# Recognition of a recombinase domain-containing protein by an antibody Fv

The starting design was an antibody Fv directed at a recombinase domain-containing protein from Enterobacterales. Its heavy chain (HC) and light chain (LC) are each numbered sequentially, and residues without a chain label belong to the target.

Target: MYGKLRNSKTAIFDEKVKPVFEELIEYGFGYSALANALNTKGIPTRWGQHWTIDSVRQTLKRLDLKTL

Starting design: VH: EVQLVESGGGLVKPGGSLRLSCAASGYLSDKVYMHWVRQAPGKGLEWIGYIFIRILKTHYNEKFKTRFTISVDKAKNSAYLQMNSLRAEDTAVYYCTRMLKYGGGLDYWGQGTLVTVSS VL: DIQMTQSPSSLSASVGDRVTITCRASEDIYDDLAWYQQKPGKVPKLLIYDADKLKTGVPSRFSGTGSGTDYTLTISSLQPEDVATYFCQQDSSYPFTFGQGTKLEIK

Modelled complex:
Amino acid sequence: MYGKLRNSKTAIFDEKVKPVFEELIEYGFGYSALANALNTKGIPTRWGQHWTIDSVRQTLKRLDLKTL
Amino acid sequence: EVQLVESGGGLVKPGGSLRLSCAASGYLSDKVYMHWVRQAPGKGLEWIGYIFIRILKTHYNEKFKTRFTISVDKAKNSAYLQMNSLRAEDTAVYYCTRMLKYGGGLDYWGQGTLVTVSS
Amino acid sequence: DIQMTQSPSSLSASVGDRVTITCRASEDIYDDLAWYQQKPGKVPKLLIYDADKLKTGVPSRFSGTGSGTDYTLTISSLQPEDVATYFCQQDSSYPFTFGQGTKLEIK
């Protein structure tokens, strides 16, 4: 069975959102600032939800990114 | 390839001030965090704070925030730790150390500079 | 502040032994854990970051595992040059805190 295929929506979202996270991290944005920035820009989570510190953490781990 | 060299340590009386320097050799990207960490003799490691070079953003361990200031001079490829109102418990080896913007821990450490606070 | 508790505080082992050092955080640190080696008279050196990622150039006998609050550094076959004090550090929550260290000696 192909676990990747079950995550195709996530993969498409990740490809789209990764450059946004990378840019903001380069400007020193931490977890809270990332959540606030994405919410202010009107970019929802992959499920259409408001960003929280936890959803940012989970997304960054999936993208193999880190902030402080 | 990056080398970090601390200087400016020495003997100082309680209540005094001291400025430590951390000169970087090689390319110092603006995409790094420069941290200060200290180690009292025979003791463990204590994180002081960092500066993110690109935007000069600092964050301090609250323990030191009122007495210590971290800065960078990009033209001199150097970071600094200004220490004021020094106390005996500030006696330690002080290290500057680097972290890349995507994490990866403190991957390059200087040789350290000893600060002794004694009457 | 997140307290990092290492165990054991010290240990003695023979060349070739498998050595395990643990680090426990007072709350979840989400794999934001690094391991450092400090040889006698030397500066700390990064071994492992993000719980299980080996820094380039570090021998493959070193490995890290763990999640949540419990993390482990393993040396699969102890070598004489591994005499050092080992520290863990979390960088999940300010202030970034270190464990108190584990002193490793060779019998």

HC CDR-H2 lay across target Glu26, Tyr27 and Gly28, while HC Lys31, Arg54 and Lys101 formed salt bridges with Glu26. LC aspartates faced target Arg57, Lys61 and Lys66. Side chains from both chains gathered around Leu68, the last residue of the target sequence.

All structures and binding changes described here were computed, not measured in the laboratory. Each step modified the best design so far, called the reference, and substitutions were carried forward only when the variant surpassed it.

## Step 1: HC Tyr33→Arg + HC Gly103→Thr

HC Tyr33 packed against target Leu68, whereas HC Gly103 made no steady contact. When both substitutions entered the reference, predicted binding declined. The variant had no reliable placement. Arginine may suit a leucine neighbour less well than an aromatic ring does, although threonine could also have strained CDR-H3.

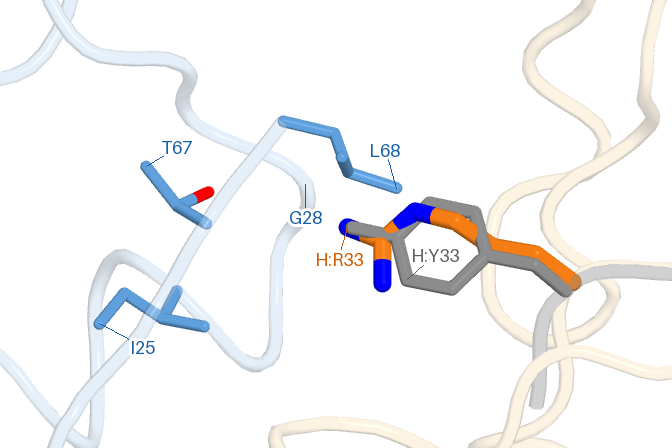
HC Tyr33→Arg near target Ile25, Gly28, Thr67 and Leu68, with the old side chain gray, the new one orange and the target blue. Dashes in these pictures mark polar contacts in a single prediction; the text follows the consensus of the predictions, so the two can differ.

## Step 2: HC Arg54→Lys + HC Ile55→Val

Both original residues rested on target Tyr27, and HC Arg54 also packed and paired with Glu26. The variant's predicted affinity rose above that of the reference, which it replaced. The smaller side chains preserved the packing, but HC positions 54 and 31 lost their salt bridges to Glu26. These contacts did not explain the gain.

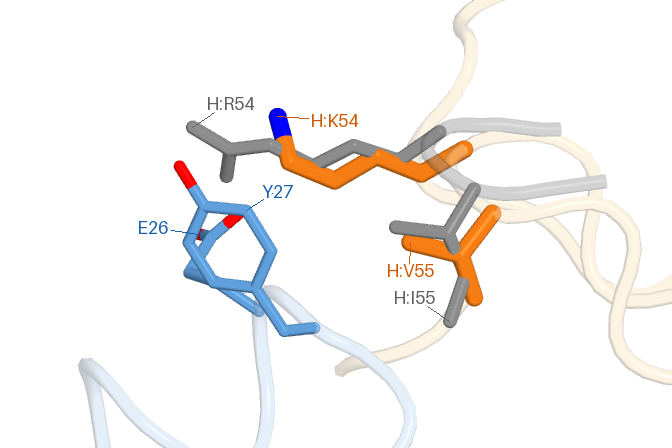
HC Arg54→Lys + HC Ile55→Val beside target Glu26 and Tyr27.

## Step 3: HC Tyr33→Ser + HC Lys57→Gln

HC Tyr33 lay against target Leu68, and HC Lys57 hydrogen-bonded to the Gly28 backbone. The substitutions were predicted to make the Fv a much less potent binder. No dependable arrangement emerged. Serine offers little nonpolar surface, and glutamine is a shorter, uncharged donor, so either contact could have suffered.

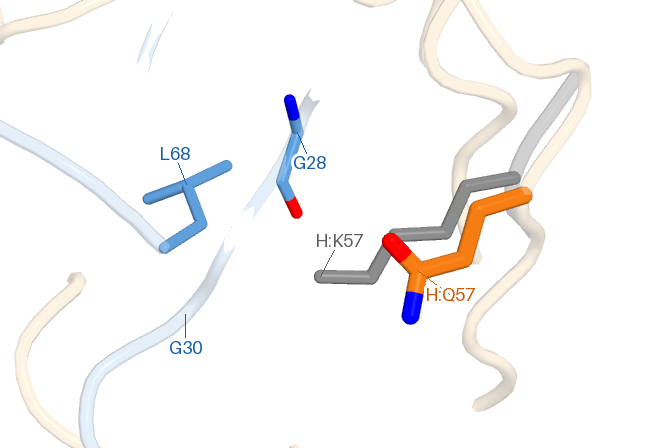
HC Lys57→Gln, overlaid on the reference pose, near target Gly28, Gly30 and Leu68.

## Step 4: HC Tyr50→Asn + LC Phe96→Tyr

Both original rings packed against target Leu68. Placed in the reference, the pair shifted modelled binding sharply for the worse and left the docking uncertain. Removing one ring and adding a hydroxyl to the other probably made the leucine's surroundings too polar.

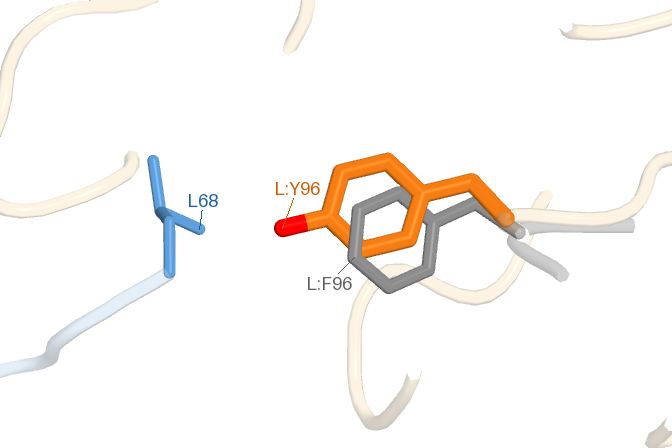
LC Phe96→Tyr beside target Leu68.

## Step 5: HC Tyr50→Gly + HC Lys101→Arg

HC Tyr50 bordered target Leu68, while HC Lys101 lay against Ile25 and formed a salt bridge with Glu26. Owing to these substitutions, the computed complex weakened greatly. Its geometry was unresolved. Arginine conserved the charge, making loss of the tyrosine ring the likelier, though unproven, cause.

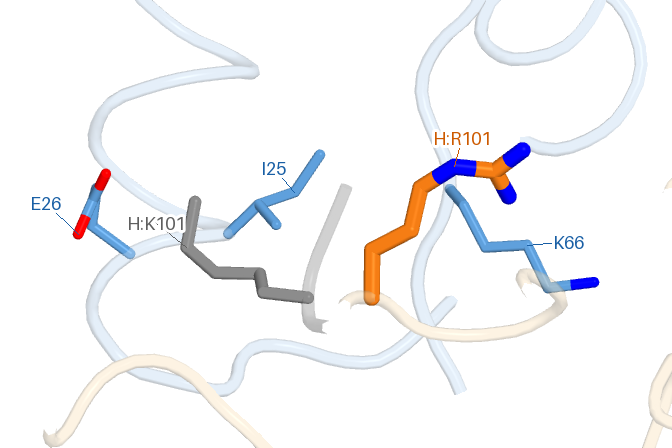
HC Lys101→Arg, superposed on the reference pose, with target Ile25, Glu26 and Lys66.

## Step 6: HC Phe52→Trp + HC Lys54→Leu

HC Phe52 covered target Glu26, Tyr27 and Gly28, with HC Lys54 alongside on Glu26 and Tyr27. When both were exchanged, predicted binding fell steeply. No convincing fit was found. The indole may have been too large for this turn, and leucine withdrew a positive charge near the glutamate.

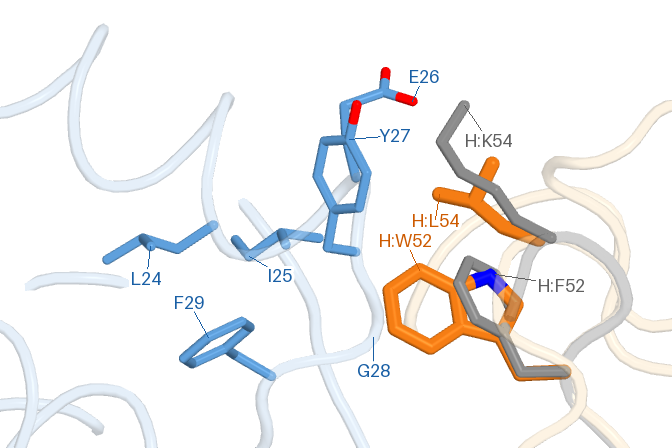
HC Phe52→Trp + HC Lys54→Leu, overlaid on the reference pose, against target Leu24 through Phe29.

## Step 7: HC Gly104→Asp + LC Tyr94→His

HC Gly104 grazed target Lys66, and LC Tyr94 hydrogen-bonded to the Leu68 backbone. The variant's expected affinity sank far below that of the reference, and its orientation was unsettled. Histidine may not have reached as far as the tyrosine hydroxyl. Aspartate, although complementary to lysine, might have crowded the loop.

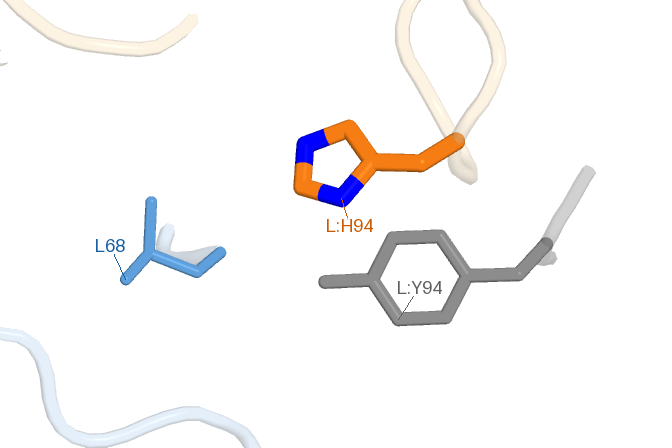
LC Tyr94→His near target Leu68.

## Step 8: HC Phe52→Leu + LC Asp32→Asn

HC Phe52 packed over target Glu26 to Gly28, and LC Asp32 formed salt bridges with Arg57, Lys61 and Lys66. The substitutions rendered the Fv less potent in the prediction. HC Leu52 only skimmed its patch, LC Asn32 merely brushed target Tyr31 and Lys66, and the LC Tyr30 backbone lost its hydrogen bond to Lys61. An amide cannot balance clustered positive charges, so neutralization probably contributed alongside the looser packing.

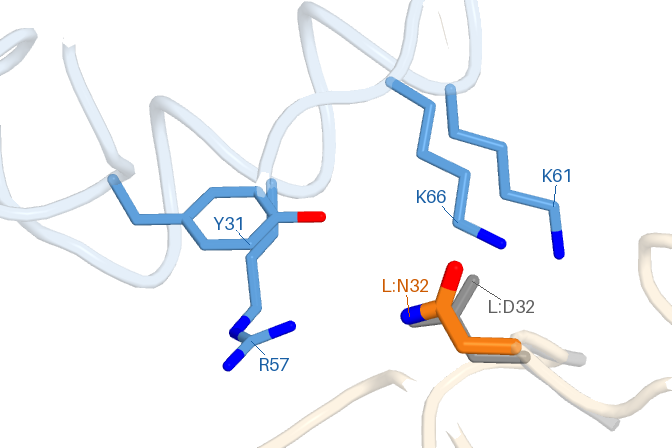
LC Asp32→Asn among target Tyr31, Arg57, Lys61 and Lys66.

## Step 9: HC Tyr102→Arg + LC Tyr94→Leu

HC Tyr102 by then lay only loosely against target Glu26 and Lys66, while LC Tyr94 bonded to the Leu68 backbone. This pair moved predicted binding strongly in the unfavorable direction, without a trustworthy structure. Leucine cannot replace a hydroxyl's hydrogen bond, but the arginine's share of the loss was unknown.

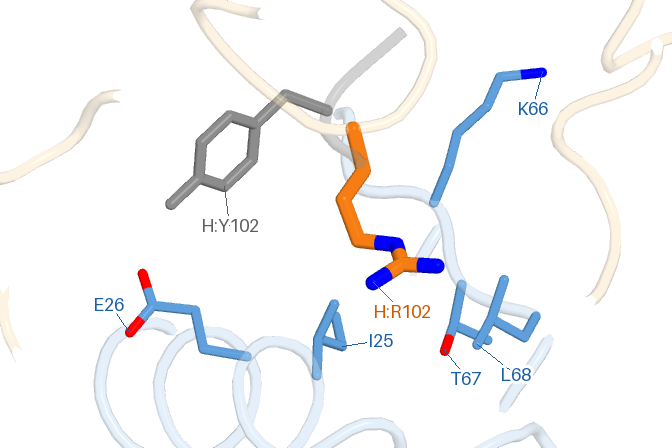
HC Tyr102→Arg near target Ile25, Glu26, Lys66, Thr67 and Leu68.

## Step 10: HC Lys54→Arg + LC Tyr94→Leu

HC Lys54 rested on target Glu26 and Tyr27, and LC Tyr94 reached the Leu68 backbone. Owing to the two changes, the modelled complex became much weaker and poorly defined. Because the starting design had accommodated HC Arg54, suspicion fell mainly on the loss of LC Tyr94.

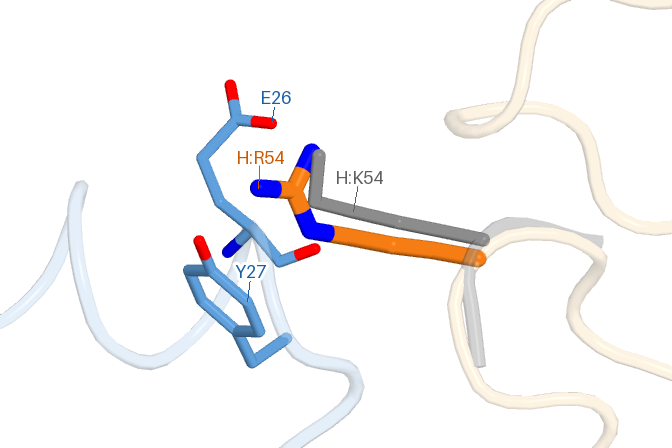
HC Lys54→Arg, superposed on the reference pose, beside target Glu26 and Tyr27.

## Step 11: HC Tyr33→Trp + HC Lys54→Arg

HC Tyr33 contacted target Leu68, and HC Lys54 contacted Glu26 and Tyr27. When these substitutions were introduced, computed binding dropped markedly. The Fv could not be positioned with confidence. With arginine again simply restoring the starting residue, the result suggested that HC position 33 required a particular size and shape beyond aromaticity.

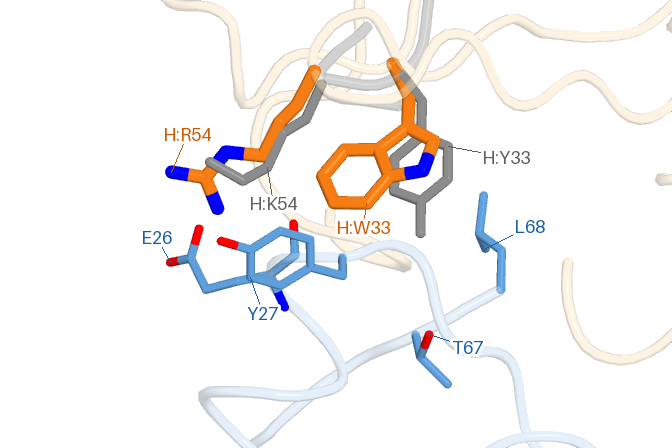
HC Tyr33→Trp + HC Lys54→Arg, overlaid on the reference pose, with target Glu26, Tyr27, Thr67 and Leu68.

## Step 12: HC Tyr102→Trp + HC Gly104→Tyr

Both original residues lightly touched target Lys66, and HC Tyr102 also skirted Glu26. Predicted affinity fell well below the reference level, and no clear binding mode remained. The added bulk may have overfilled the space around CDR-H3. As in step 7, the loop also lost a flexible glycine.

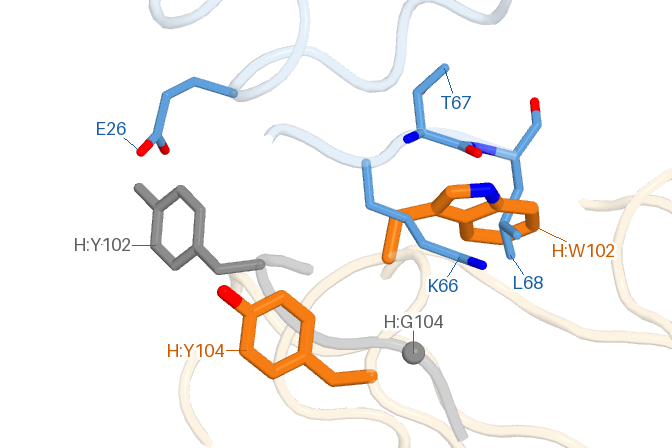
HC Tyr102→Trp + HC Gly104→Tyr, superposed on the reference pose, near target Glu26, Lys66, Thr67 and Leu68.

## Step 13: LC Asp91→Lys + LC Ser92→His

LC Asp91 paired with target Lys66, and LC Ser92 hydrogen-bonded to Arg57. The substitutions left the Fv far less potent by prediction, with its placement in doubt. Reversing a charge opposite Lys66 probably turned attraction into repulsion, and histidine may have crowded Arg57.

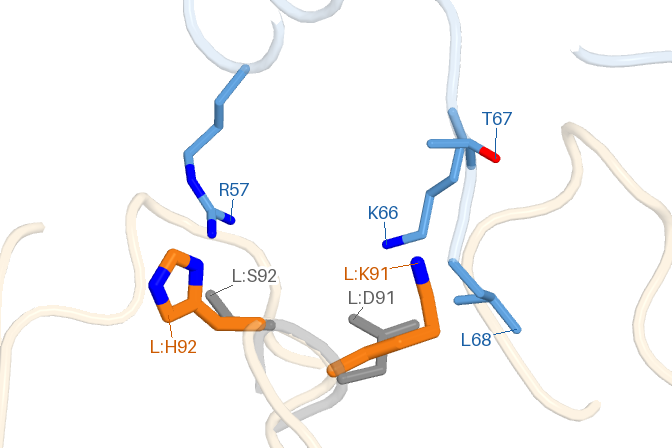
LC Asp91→Lys + LC Ser92→His, overlaid on the reference pose, facing target Arg57, Lys66, Thr67 and Leu68.

## Step 14: HC Tyr33→Gln + LC Tyr94→Leu

The tyrosines both engaged target Leu68, HC Tyr33 by packing and LC Tyr94 through a hydrogen bond. Their replacement shifted expected binding severely downward and gave no credible pose. Both holds on the terminal residue were plausibly loosened together.

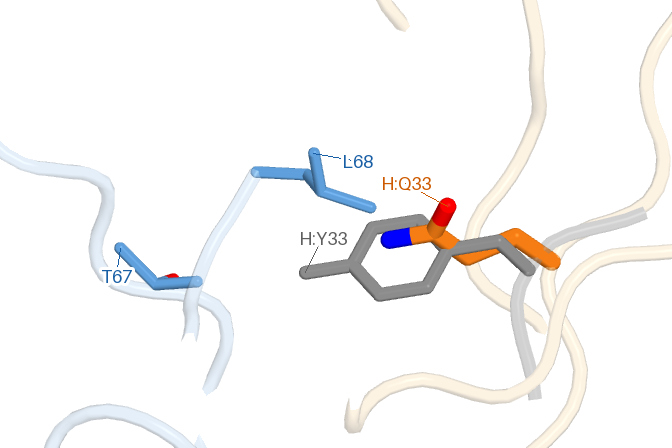
HC Tyr33→Gln beside target Thr67 and Leu68.

## Step 15: LC Ser92→Gln + LC Phe96→Val

LC Ser92 bonded to target Arg57, and LC Phe96 packed against Leu68. With this pair, the predicted complex weakened substantially and its arrangement became ambiguous. Valine is hydrophobic but may have been too short to reach the leucine. The effect of glutamine could not be separated.

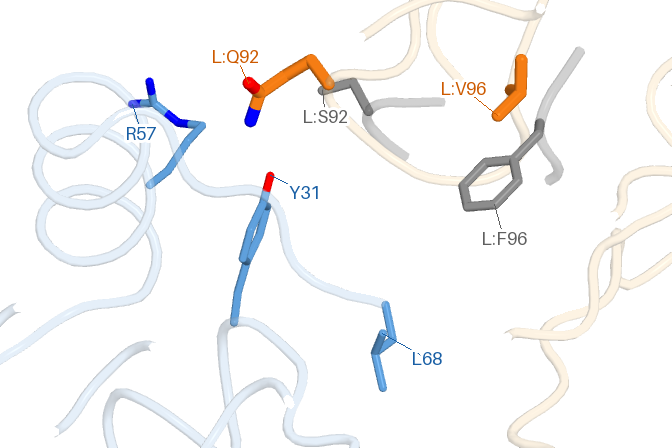
LC Ser92→Gln + LC Phe96→Val near target Tyr31, Arg57 and Leu68.

## Step 16: HC Lys101→Ile + HC Tyr102→Lys

HC Lys101 packed on target Ile25 and Glu26 and paired with the latter, while HC Tyr102 just grazed Glu26 and Lys66. When both substitutions were introduced, predicted binding improved greatly, and the variant became the reference.

HC Ile101 packed against target Ile25 and made a main-chain hydrogen bond with Lys66. HC Lys102 formed a salt bridge with Glu22. Elsewhere, HC Lys31 regained its salt bridge to Glu26, and HC Tyr33 bonded to the Leu68 backbone. HC Lys54 left Tyr27, LC Asp50 lost its pairing with Lys66, and LC Ser92 released Arg57.

The pair probably matched the helix better, setting a hydrophobic side chain against Ile25 and moving the positive charge toward Glu22. Neither substitution was tested alone.

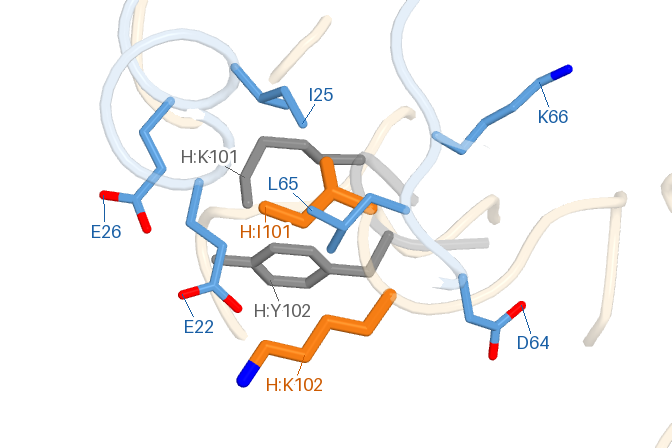
HC Lys101→Ile + HC Tyr102→Lys with target Glu22, Ile25, Glu26, Asp64, Leu65 and Lys66.

## The resulting design

The best design carried HC Arg54→Lys + HC Ile55→Val + HC Lys101→Ile + HC Tyr102→Lys. It had a confidently modelled interface and was predicted to bind far better than the starting Fv.

Final design: VH: EVQLVESGGGLVKPGGSLRLSCAASGYLSDKVYMHWVRQAPGKGLEWIGYIFIKVLKTHYNEKFKTRFTISVDKAKNSAYLQMNSLRAEDTAVYYCTRMLIKGGGLDYWGQGTLVTVSS VL: DIQMTQSPSSLSASVGDRVTITCRASEDIYDDLAWYQQKPGKVPKLLIYDADKLKTGVPSRFSGTGSGTDYTLTISSLQPEDVATYFCQQDSSYPFTFGQGTKLEIK

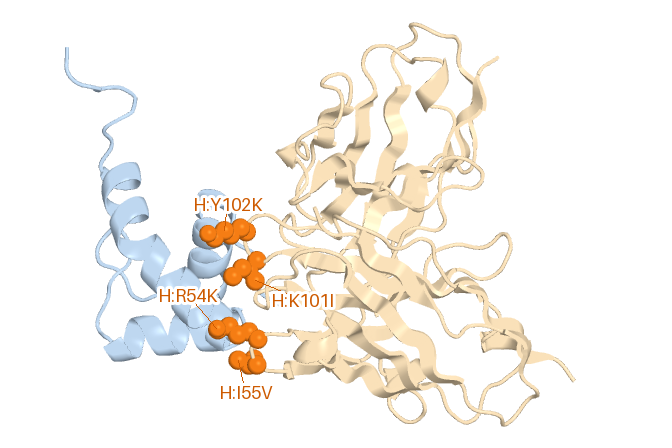
The final complex, with the target pale blue, the Fv pale orange and side chains differing from the start as orange spheres.

## What the predictions favor

Because substitutions came in pairs, preferences at single positions remain inferences.

Around target Leu68, the predictions favor retaining the rings of HC Tyr33, HC Tyr50 and LC Phe96, next to HC Met99. Every variant altering these rings fared worse. So did those replacing LC Tyr94, although its hydrogen bond was absent from the final model.

Along the acidic helix, they favor hydrophobic HC Ile101 against target Ile25, HC Lys102 opposite Glu22 and HC Lys31 opposite Glu26. In CDR-H2, phenylalanine at 52, lysine at 54 and valine at 55 suit the neighbouring turn, with HC Lys57 bonding to the target backbone.

Opposite target Arg57, Lys61 and Lys66, they favor carboxylates at LC 32 and 91, while LC Lys53 complements target Asp64. The changes to avoid are neutralizing or reversing those carboxylates, reshaping the Leu68 pocket, and adding side chains at HC Gly103 or Gly104.